Antibody Fv variants against an inhibitor I9 domain

The target is an inhibitor I9 domain-containing protein from Ustilaginomycotina.

Target sequence: MKPYMVIFRDGAPQASIDAQIADIEGKGGKVTHKYNSSIMRGFAATIPDDHAQTLRAVSEGGKHEHIEYIEPDSEVRTQ

Starting Fv, numbered sequentially along each chain: VH: QVQLQESGPGLVEPSGTLSLTCAVSGGSVSDPYAWTWVRQTPGTGLEWIGEILANGKTGYNPSLKSRVTISVDKSKNQFSLKLSSVIAADTAAYYCARNRLGTLSLDYWGQGTLVTVSS VL: DIQMTQSPSSLSASVGDRVSITCRASQNIEYELNWYQQKPGKAPKLLINAASNLQSGVPSRVSGSGSGTDFTLTISSLQSEDFATYYCQQTDNEPYTFGQGTKVEIK

Computed backbone of the complex, before any changes:
């Protein structure tokens, strides 16, 4: 489990964001912060490492319809 | 250590444009933070004005959106605030700050600069 | 806009006292709340993010608690350097609004 930022493309439906939150929490992760702003939509969460690697691979390849990118959150929240 | 410093005229005439610059040192405006302006008016406390990412994407307080522009100058390592059509209620101390995106917290602030709107 | 209401607006206390400041949000903001300290003539200083995460260099007598709509900043044994104005800020939704402040004065 490590902290990540998951950032969605402009225009991503809220239902897609909510579904990703539910998927992460169903795998034992925890959403720690929500972003709902003009500059950024998405969330910060602790995510199982294997699930995070899967999401990063799909997102970096441009293959995820709604996730723009996912990055490790190296700041603030204790591990 | 990141340091932020506001600069600009301390006196602006009504209906004019308030223009401030924040110089960033010990870090880069290209780093993945939101570069933020906050003001503090006597008696009303702190008000978030808006913020900008290095890629130029902005978010503004709806109460000021029609009059505010925030911009970033990567070559000078600065970001700026323009507030047009100023009125007496815009008299405030203006702060620049860095928004740490993972936590949405303002972890470094400038010293602030007082801007007075006076005829 | 989410309104943030602090209570009390001011308080007087003695060194060694335990003080608590509350912050109420007009809607559920989970734990997306920051606390700042501001001394006269100075910029605000971040004390706490996400309701309870103490920033580096902030003394352990300072703590934050709460979630949802009700949040508390506590100073367990007030020191002379703690006389300041304290602000909460919500980060759940734009615009990121602040409470009106709580001034802590020496009795």
């Amino acid at each position: 489990m490590k902290p990540y930022m998951v950032i969605f493309r402009d225009g991503a439906p809220q239902a897609s964001i909510d579904a990703q939150i539910a998927d992460i929490e169903g795998k034992g992760g925890k959403v720690t912060h929500k972003y709902n702003s003009s500059i950024m939509r998405g969330f910060a969460a602790t995510i199982p490492d294997d699930h995070a690697q899967t999401l990063r691979a799909v997102s970096e390849g441009g293959k995820h319809e709604h996730i723009e990118y996912i990055e490790p959150d190296s700041e603030v929240r204790t591990q | 250590q990141v340091q932020l410093q506001e600069s600009g005229p301390g006196l602006v005439e009504p209906s004019g444009t308030l223009s401030l610059t924040c110089a960033v040192s010990g870090g880069s405006v290209s780093d993945p933070y939101a570069w933020t302006w906050v003001r503090q008016t006597p008696g009303t406390g702190l008000e978030w004005i808006g913020e900008i990412l290095a890629n130029g994407k902005t978010g503004y307080n709806p109460s000021l959106k029609s009059r505010v522009t925030i911009s970033v100058d990567k070559s000078k390592n600065q970001f700026s605030l323009k507030l047009s059509s100023v009125i007496a209620a815009d008299t405030a101390a203006y702060y620049c700050a860095r928004n740490r995106l993972g936590t949405l917290s303002l972890d470094y602030w400038g010293q602030g600069t007082l801007v007075t709107v006076s005829s | 806009d989410i309104q943030m209401t602090q209570s009390p607006s001011s308080l007087s206390a003695s060194v060694g006292d335990r003080v608590s400041i509350t912050c109420r949000a007009s809607q559920n903001i989970e734990y997306e709340l920051n606390w700042y300290q501001q001394k006269p003539g100075k910029a605000p200083k971040l004390l706490i993010n996400a309701a309870s995460n103490l920033q580096s260099g902030v003394p352990s007598r300072v703590s934050g608690s709460g979630s949802g709509t009700d949040f508390t900043l506590t100073i367990s044994s007030l020191q002379s350097e703690d006389f300041a104005t304290y602000y909460c800020q919500q980060t759940d939704n734009e615009p990121y609004t602040f409470g009106q402040g709580t001034k802590v004065e020496i009795k």

All structures here are models, and every statement about binding is a prediction drawn from them, not a measurement.

Round 1 makes heavy P32L/G102M/T103I, which is predicted to strengthen binding and becomes the parent. In CDR-H3, heavy G102 offers only a backbone hydrogen bond to target Y35. Methionine keeps that bond and lies against target P3, Y4, M5, A44 and D73. Heavy L32 in CDR-H1 reaches target M5 and E71, where proline had no lasting contact, and heavy I103 sits more firmly on target H33. The pose moves, and heavy R100 loses its salt bridge to target E75. Added nonpolar contact probably drives the gain, though no single replacement can be credited.

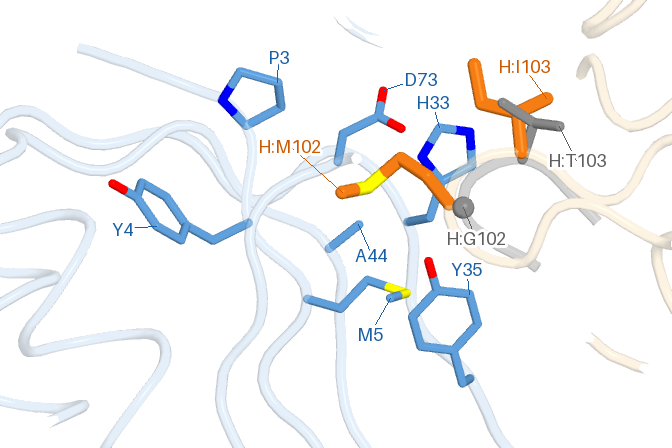
Heavy G102M/T103I near target M5, H33, Y35 and A44, with old side chains gray, new ones orange and target residues blue. The close-ups each come from a single predicted structure, whose polar contacts are dashed; the description keeps to bonds found in a majority of the models.

Round 2 tries light Y31N in CDR-L1. Predicted binding is essentially unchanged, and the parent stays. The tyrosine hydrogen bonds to the backbone of target T32, whereas asparagine makes no steady contact, so that bond appears to be worth little.

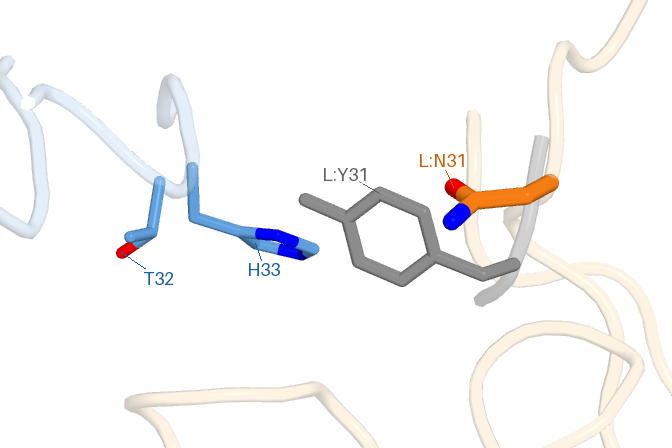
Light Y31N beside target T32 and H33.

In round 3, heavy M102Y joins light Y31N. The pair is predicted to strengthen binding, and both are carried forward. Heavy Y102 keeps contact with target P3, A44 and D73 and adds A45, giving up Y4, M5 and the backbone bond to Y35. Heavy R100 gains a salt bridge to target D73. Since light Y31N alone was neutral, the tyrosine is the likelier cause, perhaps because its broad ring covers this patch well.

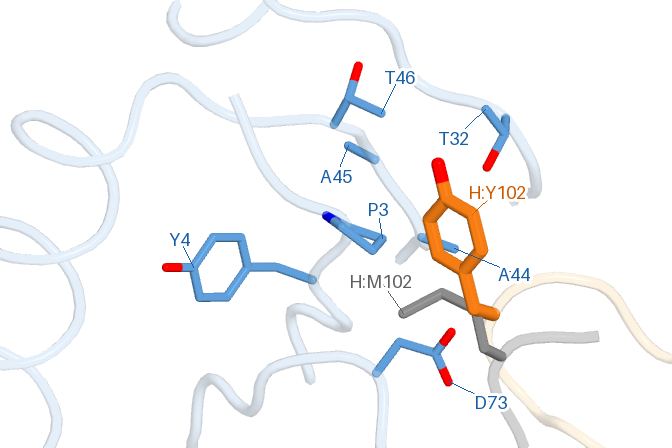
Heavy M102Y with target P3, A44, A45 and D73.

Round 4 shortens a CDR-L1 acid with light E32D, which leaves predicted binding about level and is not kept. Aspartate retains the hydrogen bond to target H33 but no longer rests against it. The polar contact seems to matter more than the extra methylene.

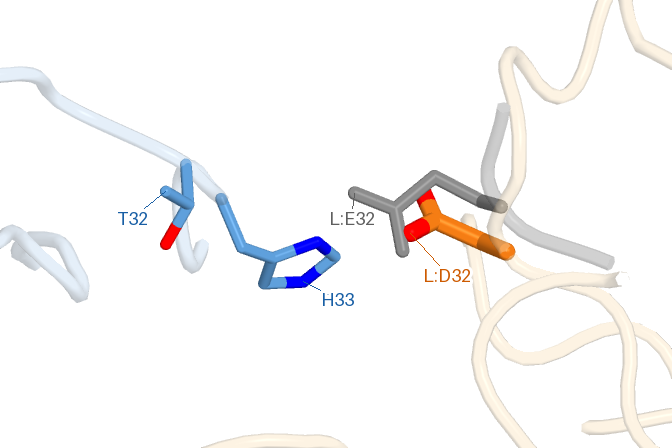
Light E32D next to target T32 and H33.

Round 5 combines heavy G59E/L104V, with no appreciable change in predicted binding, so the parent stands. In CDR-H2, the glycine only grazes target S38 and I39, while glutamate hydrogen bonds to the side chain and backbone of S38. Heavy T58 also bonds to that serine, but light E94 loses its own bonds to it and its contact with target S37. This looks like an exchange of partners with no net gain. Heavy V104 contacts target H33 as the leucine did.

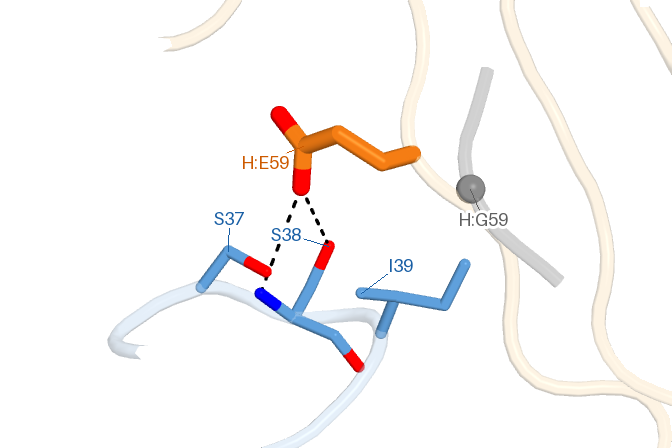
Heavy G59E beside target S37, S38 and I39.

Round 6 tests heavy R98S/Y102N. The pair is predicted to weaken binding sharply and is dropped. Serine cannot replace the salt bridge from heavy R98 to target E75. Heavy N102 hydrogen bonds to target D73 but leaves P3, A44 and A45, which the ring covered. The pose shifts, and heavy Y33 also loses its bond to target E75. Losing a charge pair and a nonpolar contact patch together plausibly explains the drop.

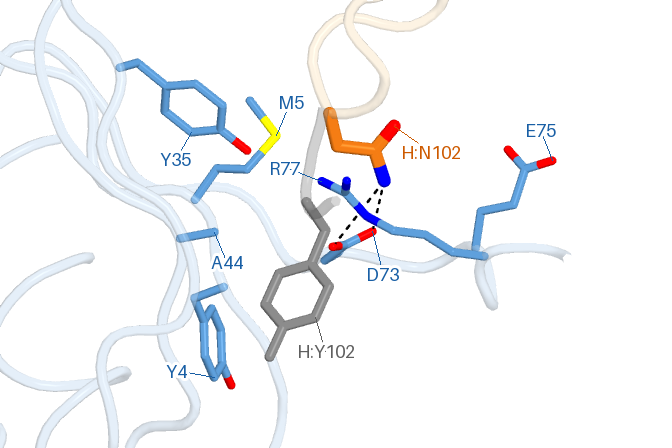
Heavy Y102N among target M5, A44, D73 and E75.

Round 7 reverses a CDR-H3 charge with heavy R100D. This is predicted to strengthen binding, giving a new parent. The arginine pairs with target D73 and leans on E75, whereas aspartate pairs with target R77, despite lying near the like charge of E75. Heavy Y102 also picks up target Y4, R77 and a backbone bond to H33. This target loop carries both charges, and engaging its arginine may let CDR-H3 settle more closely.

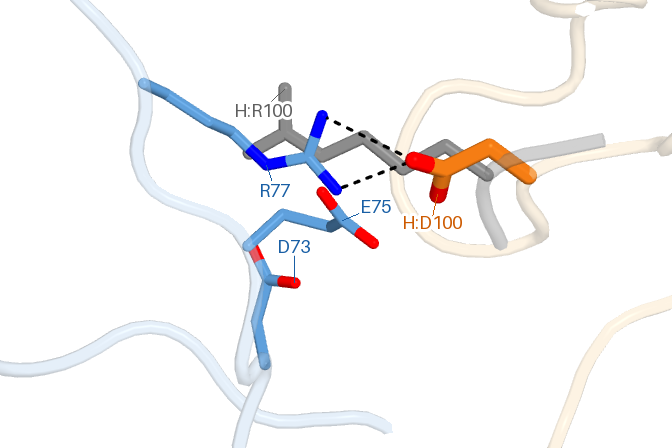
Heavy R100D with target D73, E75 and R77.

Round 8 introduces heavy L32N/I103S, which is predicted to weaken binding and is set aside. Leucine lies against target M5, Y69 and E71, while asparagine offers just a hydrogen bond to E71. At heavy 103, both residues only brush the target. The salt bridges from heavy R98 and D100 disappear too, as does the bond from heavy Y33 to target E75. The lost leucine packing is a reasonable suspect, although the replacements are not tested separately.

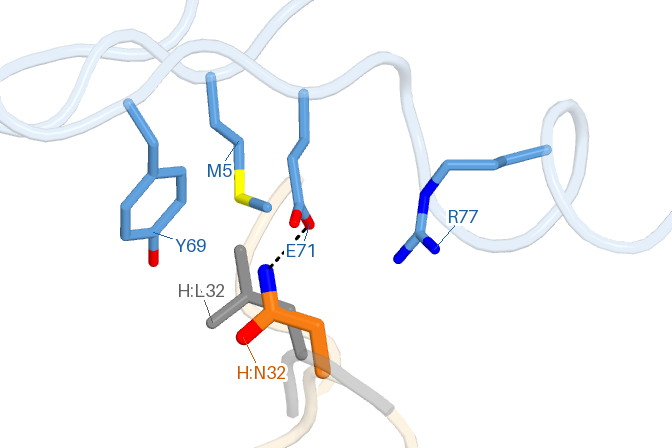
Heavy L32N facing target M5, Y69, E71 and R77.

With heavy Y102T in round 9, the model predicts weaker binding, and tyrosine stays. Threonine holds on to target M5, D73 and the backbone bond to H33, but no longer reaches P3, Y4, A44 or R77. Heavy Y33 and R98 also let go of target E75. A short side chain seems unable to span this site.

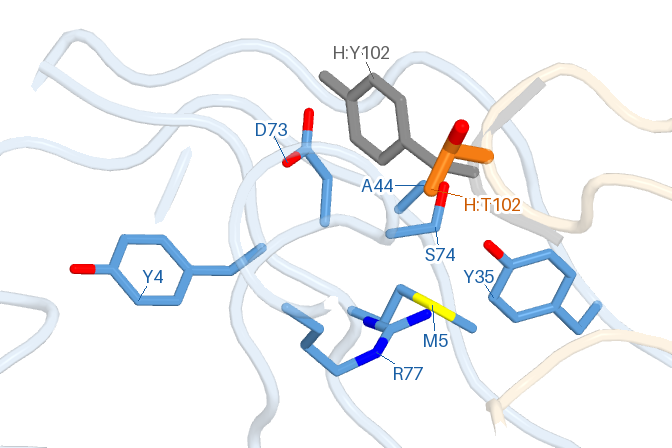
Heavy Y102T near target Y4, M5, A44, D73 and R77.

Round 10 makes heavy R98Y at the base of CDR-H3. It is predicted to weaken binding, so the parent is retained. The salt bridge to target E75 goes, and the tyrosine finds no stable partner. Heavy Y102 slips off target Y4, while heavy I103 gains a backbone bond to target H33. As in round 6, removing the arginine may cost both a charge pair and some support for the loop.

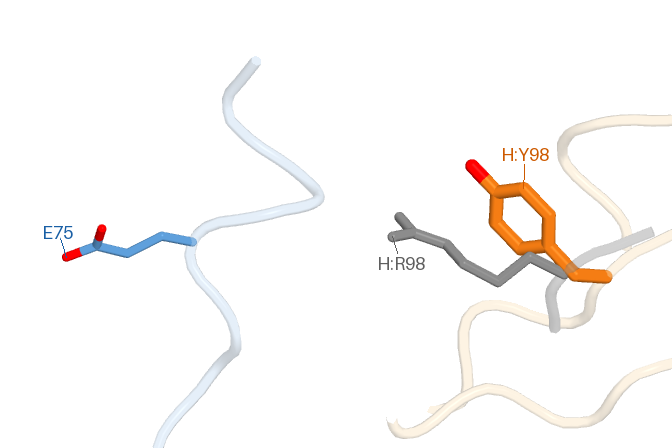
Heavy R98Y and target E75.

Round 11 places light E94K/Y96K in CDR-L3. Binding is predicted to be far weaker, and neither replacement is kept. In the parent, light E94 rests on target S37 and S38 and hydrogen bonds to the side chain and backbone of S38, while light Y96 just skims S37. The variant cannot be placed reliably on the target, so its contacts are unknown. Lysine cannot accept hydrogen bonds as a carboxylate does, which may be part of the cause.

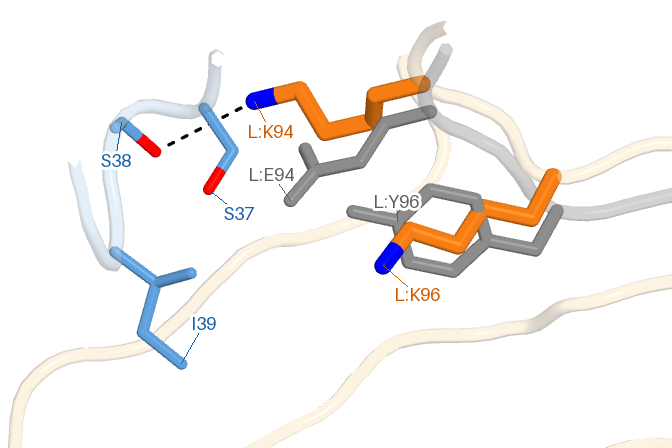
Light E94K/Y96K with target S37, S38 and I39.

Round 12 brings together heavy E51D and light L54S/E94R. The set is predicted to weaken binding greatly and is discarded. In the parent, heavy E51 in CDR-H2 lies against target I39, light L54 in CDR-L2 is marginally in touch with Q79, and light E94 holds S38. Again the model finds no trustworthy pose. A positive charge at light 94 is shared with round 11, which suggests a cause without isolating it.

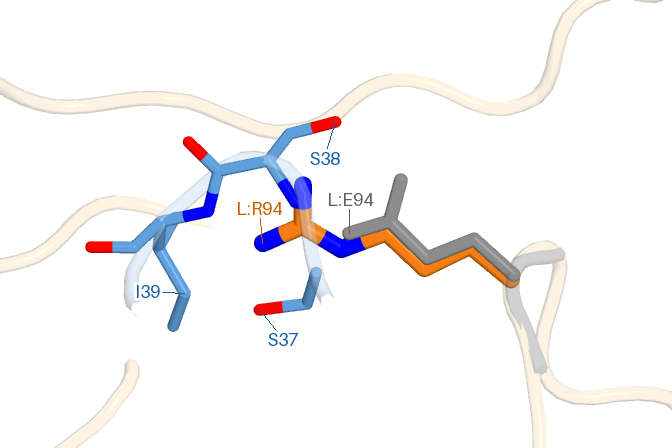
Light E94R, with the variant superimposed on the parent's pose, beside target S37, S38 and I39.

In round 13, light E32R is predicted to weaken binding, leaving the parent in place. Glutamate hydrogen bonds to target H33 and packs against it, whereas arginine loses both interactions and only grazes target K34. Heavy Y102 also loses target Y4. Given that aspartate was tolerated, this position seems to need an acceptor for the histidine, and a cation is a poor neighbor for the lysine.

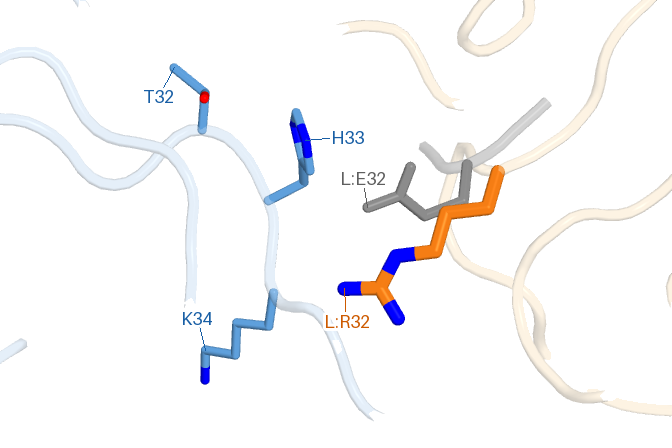
Light E32R near target T32, H33 and K34.

Round 14 tries heavy K57L/D100R/I103R. Predicted binding holds about steady, and the parent remains. Heavy L57 in CDR-H2 keeps the lysine's contact with target I39 but forfeits its salt bridge to D10. Heavy R100 gives up the bridge to target R77 and leans on E75. Heavy R103 bonds to and packs against target H33, which isoleucine hardly touched, and neighboring CDR-H3 contacts rearrange. The gains may offset the lost charge pairs.

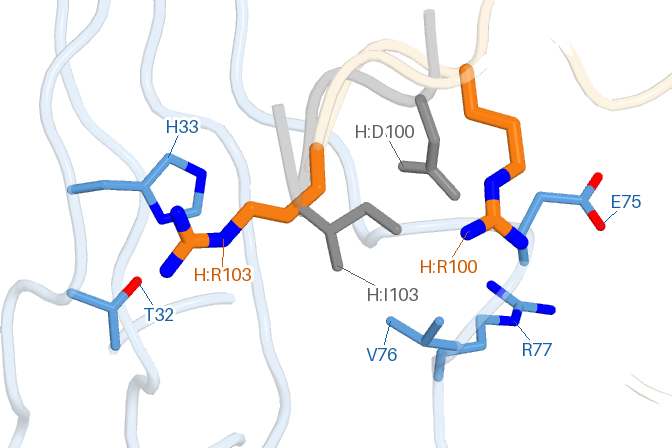
Heavy D100R/I103R with target H33, E75 and R77.

Round 15 makes heavy L101Y/Y102M, which is predicted to strengthen binding and becomes the parent. Heavy L101 has a backbone bond to target Y35 and contact with M40. Tyrosine keeps both, spreads over target Y35, S37 and I39, and hydrogen bonds to S37. Heavy M102 covers target P3, Y4, M5, A44 and D73, but lacks the ring's contact with R77 and the backbone bond to H33. Heavy Y33 moves from target E75 to R77, heavy L53 reaches target M40, and light E94 adds a backbone bond to target N36. Heavy R98 loses its bridge to target E75, so that pair is apparently dispensable here. Broader coverage of the target's Y35 to M40 loop is a likely source of the gain, though the two replacements are not separated.

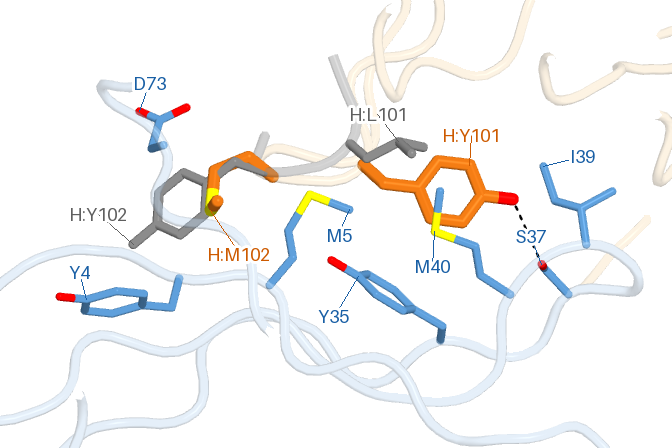
Heavy L101Y/Y102M among target M5, Y35, S37, I39 and M40.

Round 16 tests heavy M102V. It is predicted to weaken binding, and methionine is kept. Valine touches target M5 and D73 but falls short of P3, Y4 and A44. It resembles threonine in shape and outcome, which suggests that nonpolar character without length is not enough.

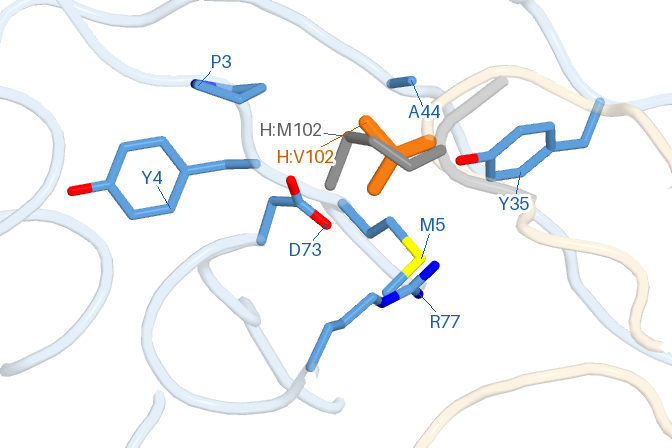
Heavy M102V near target P3, Y4, M5, A44 and D73.

The best design overall comes from round 15 and carries heavy P32L/R100D/L101Y/G102M/T103I and light Y31N. It is predicted to bind far more strongly than the starting Fv, with a confidently modeled interface.

Final sequence: VH: QVQLQESGPGLVEPSGTLSLTCAVSGGSVSDLYAWTWVRQTPGTGLEWIGEILANGKTGYNPSLKSRVTISVDKSKNQFSLKLSSVIAADTAAYYCARNDYMILSLDYWGQGTLVTVSS VL: DIQMTQSPSSLSASVGDRVSITCRASQNIENELNWYQQKPGKAPKLLINAASNLQSGVPSRVSGSGSGTDFTLTISSLQSEDFATYYCQQTDNEPYTFGQGTKVEIK

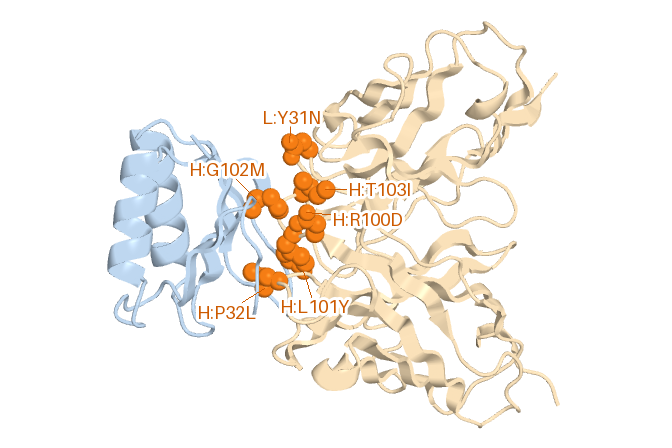
The final complex, with the target pale blue, the binder pale orange and side chains that differ from the start shown as orange spheres.

The predictions favor a binder that covers the target's nonpolar strand surface and grips the loops beside it. Heavy 102 needs a long or aromatic side chain, methionine or tyrosine, that reaches target P3 and A44. The favored design also places leucine at heavy 32, against target M5 and Y69, and tyrosine at heavy 101, across the Y35 to M40 loop, though each arrived with other replacements. Acids suit heavy 100 opposite target R77, light 32 opposite target H33, and probably light 94 opposite target S38. Light 31 does without its tyrosine, and extra bonds to target S38 show no benefit when they displace existing ones. The predictions argue against short side chains at heavy 102, serine or tyrosine in place of heavy R98, small polar residues at heavy 32 and 103 together, and positive charge at light 32 or, less certainly, light 94.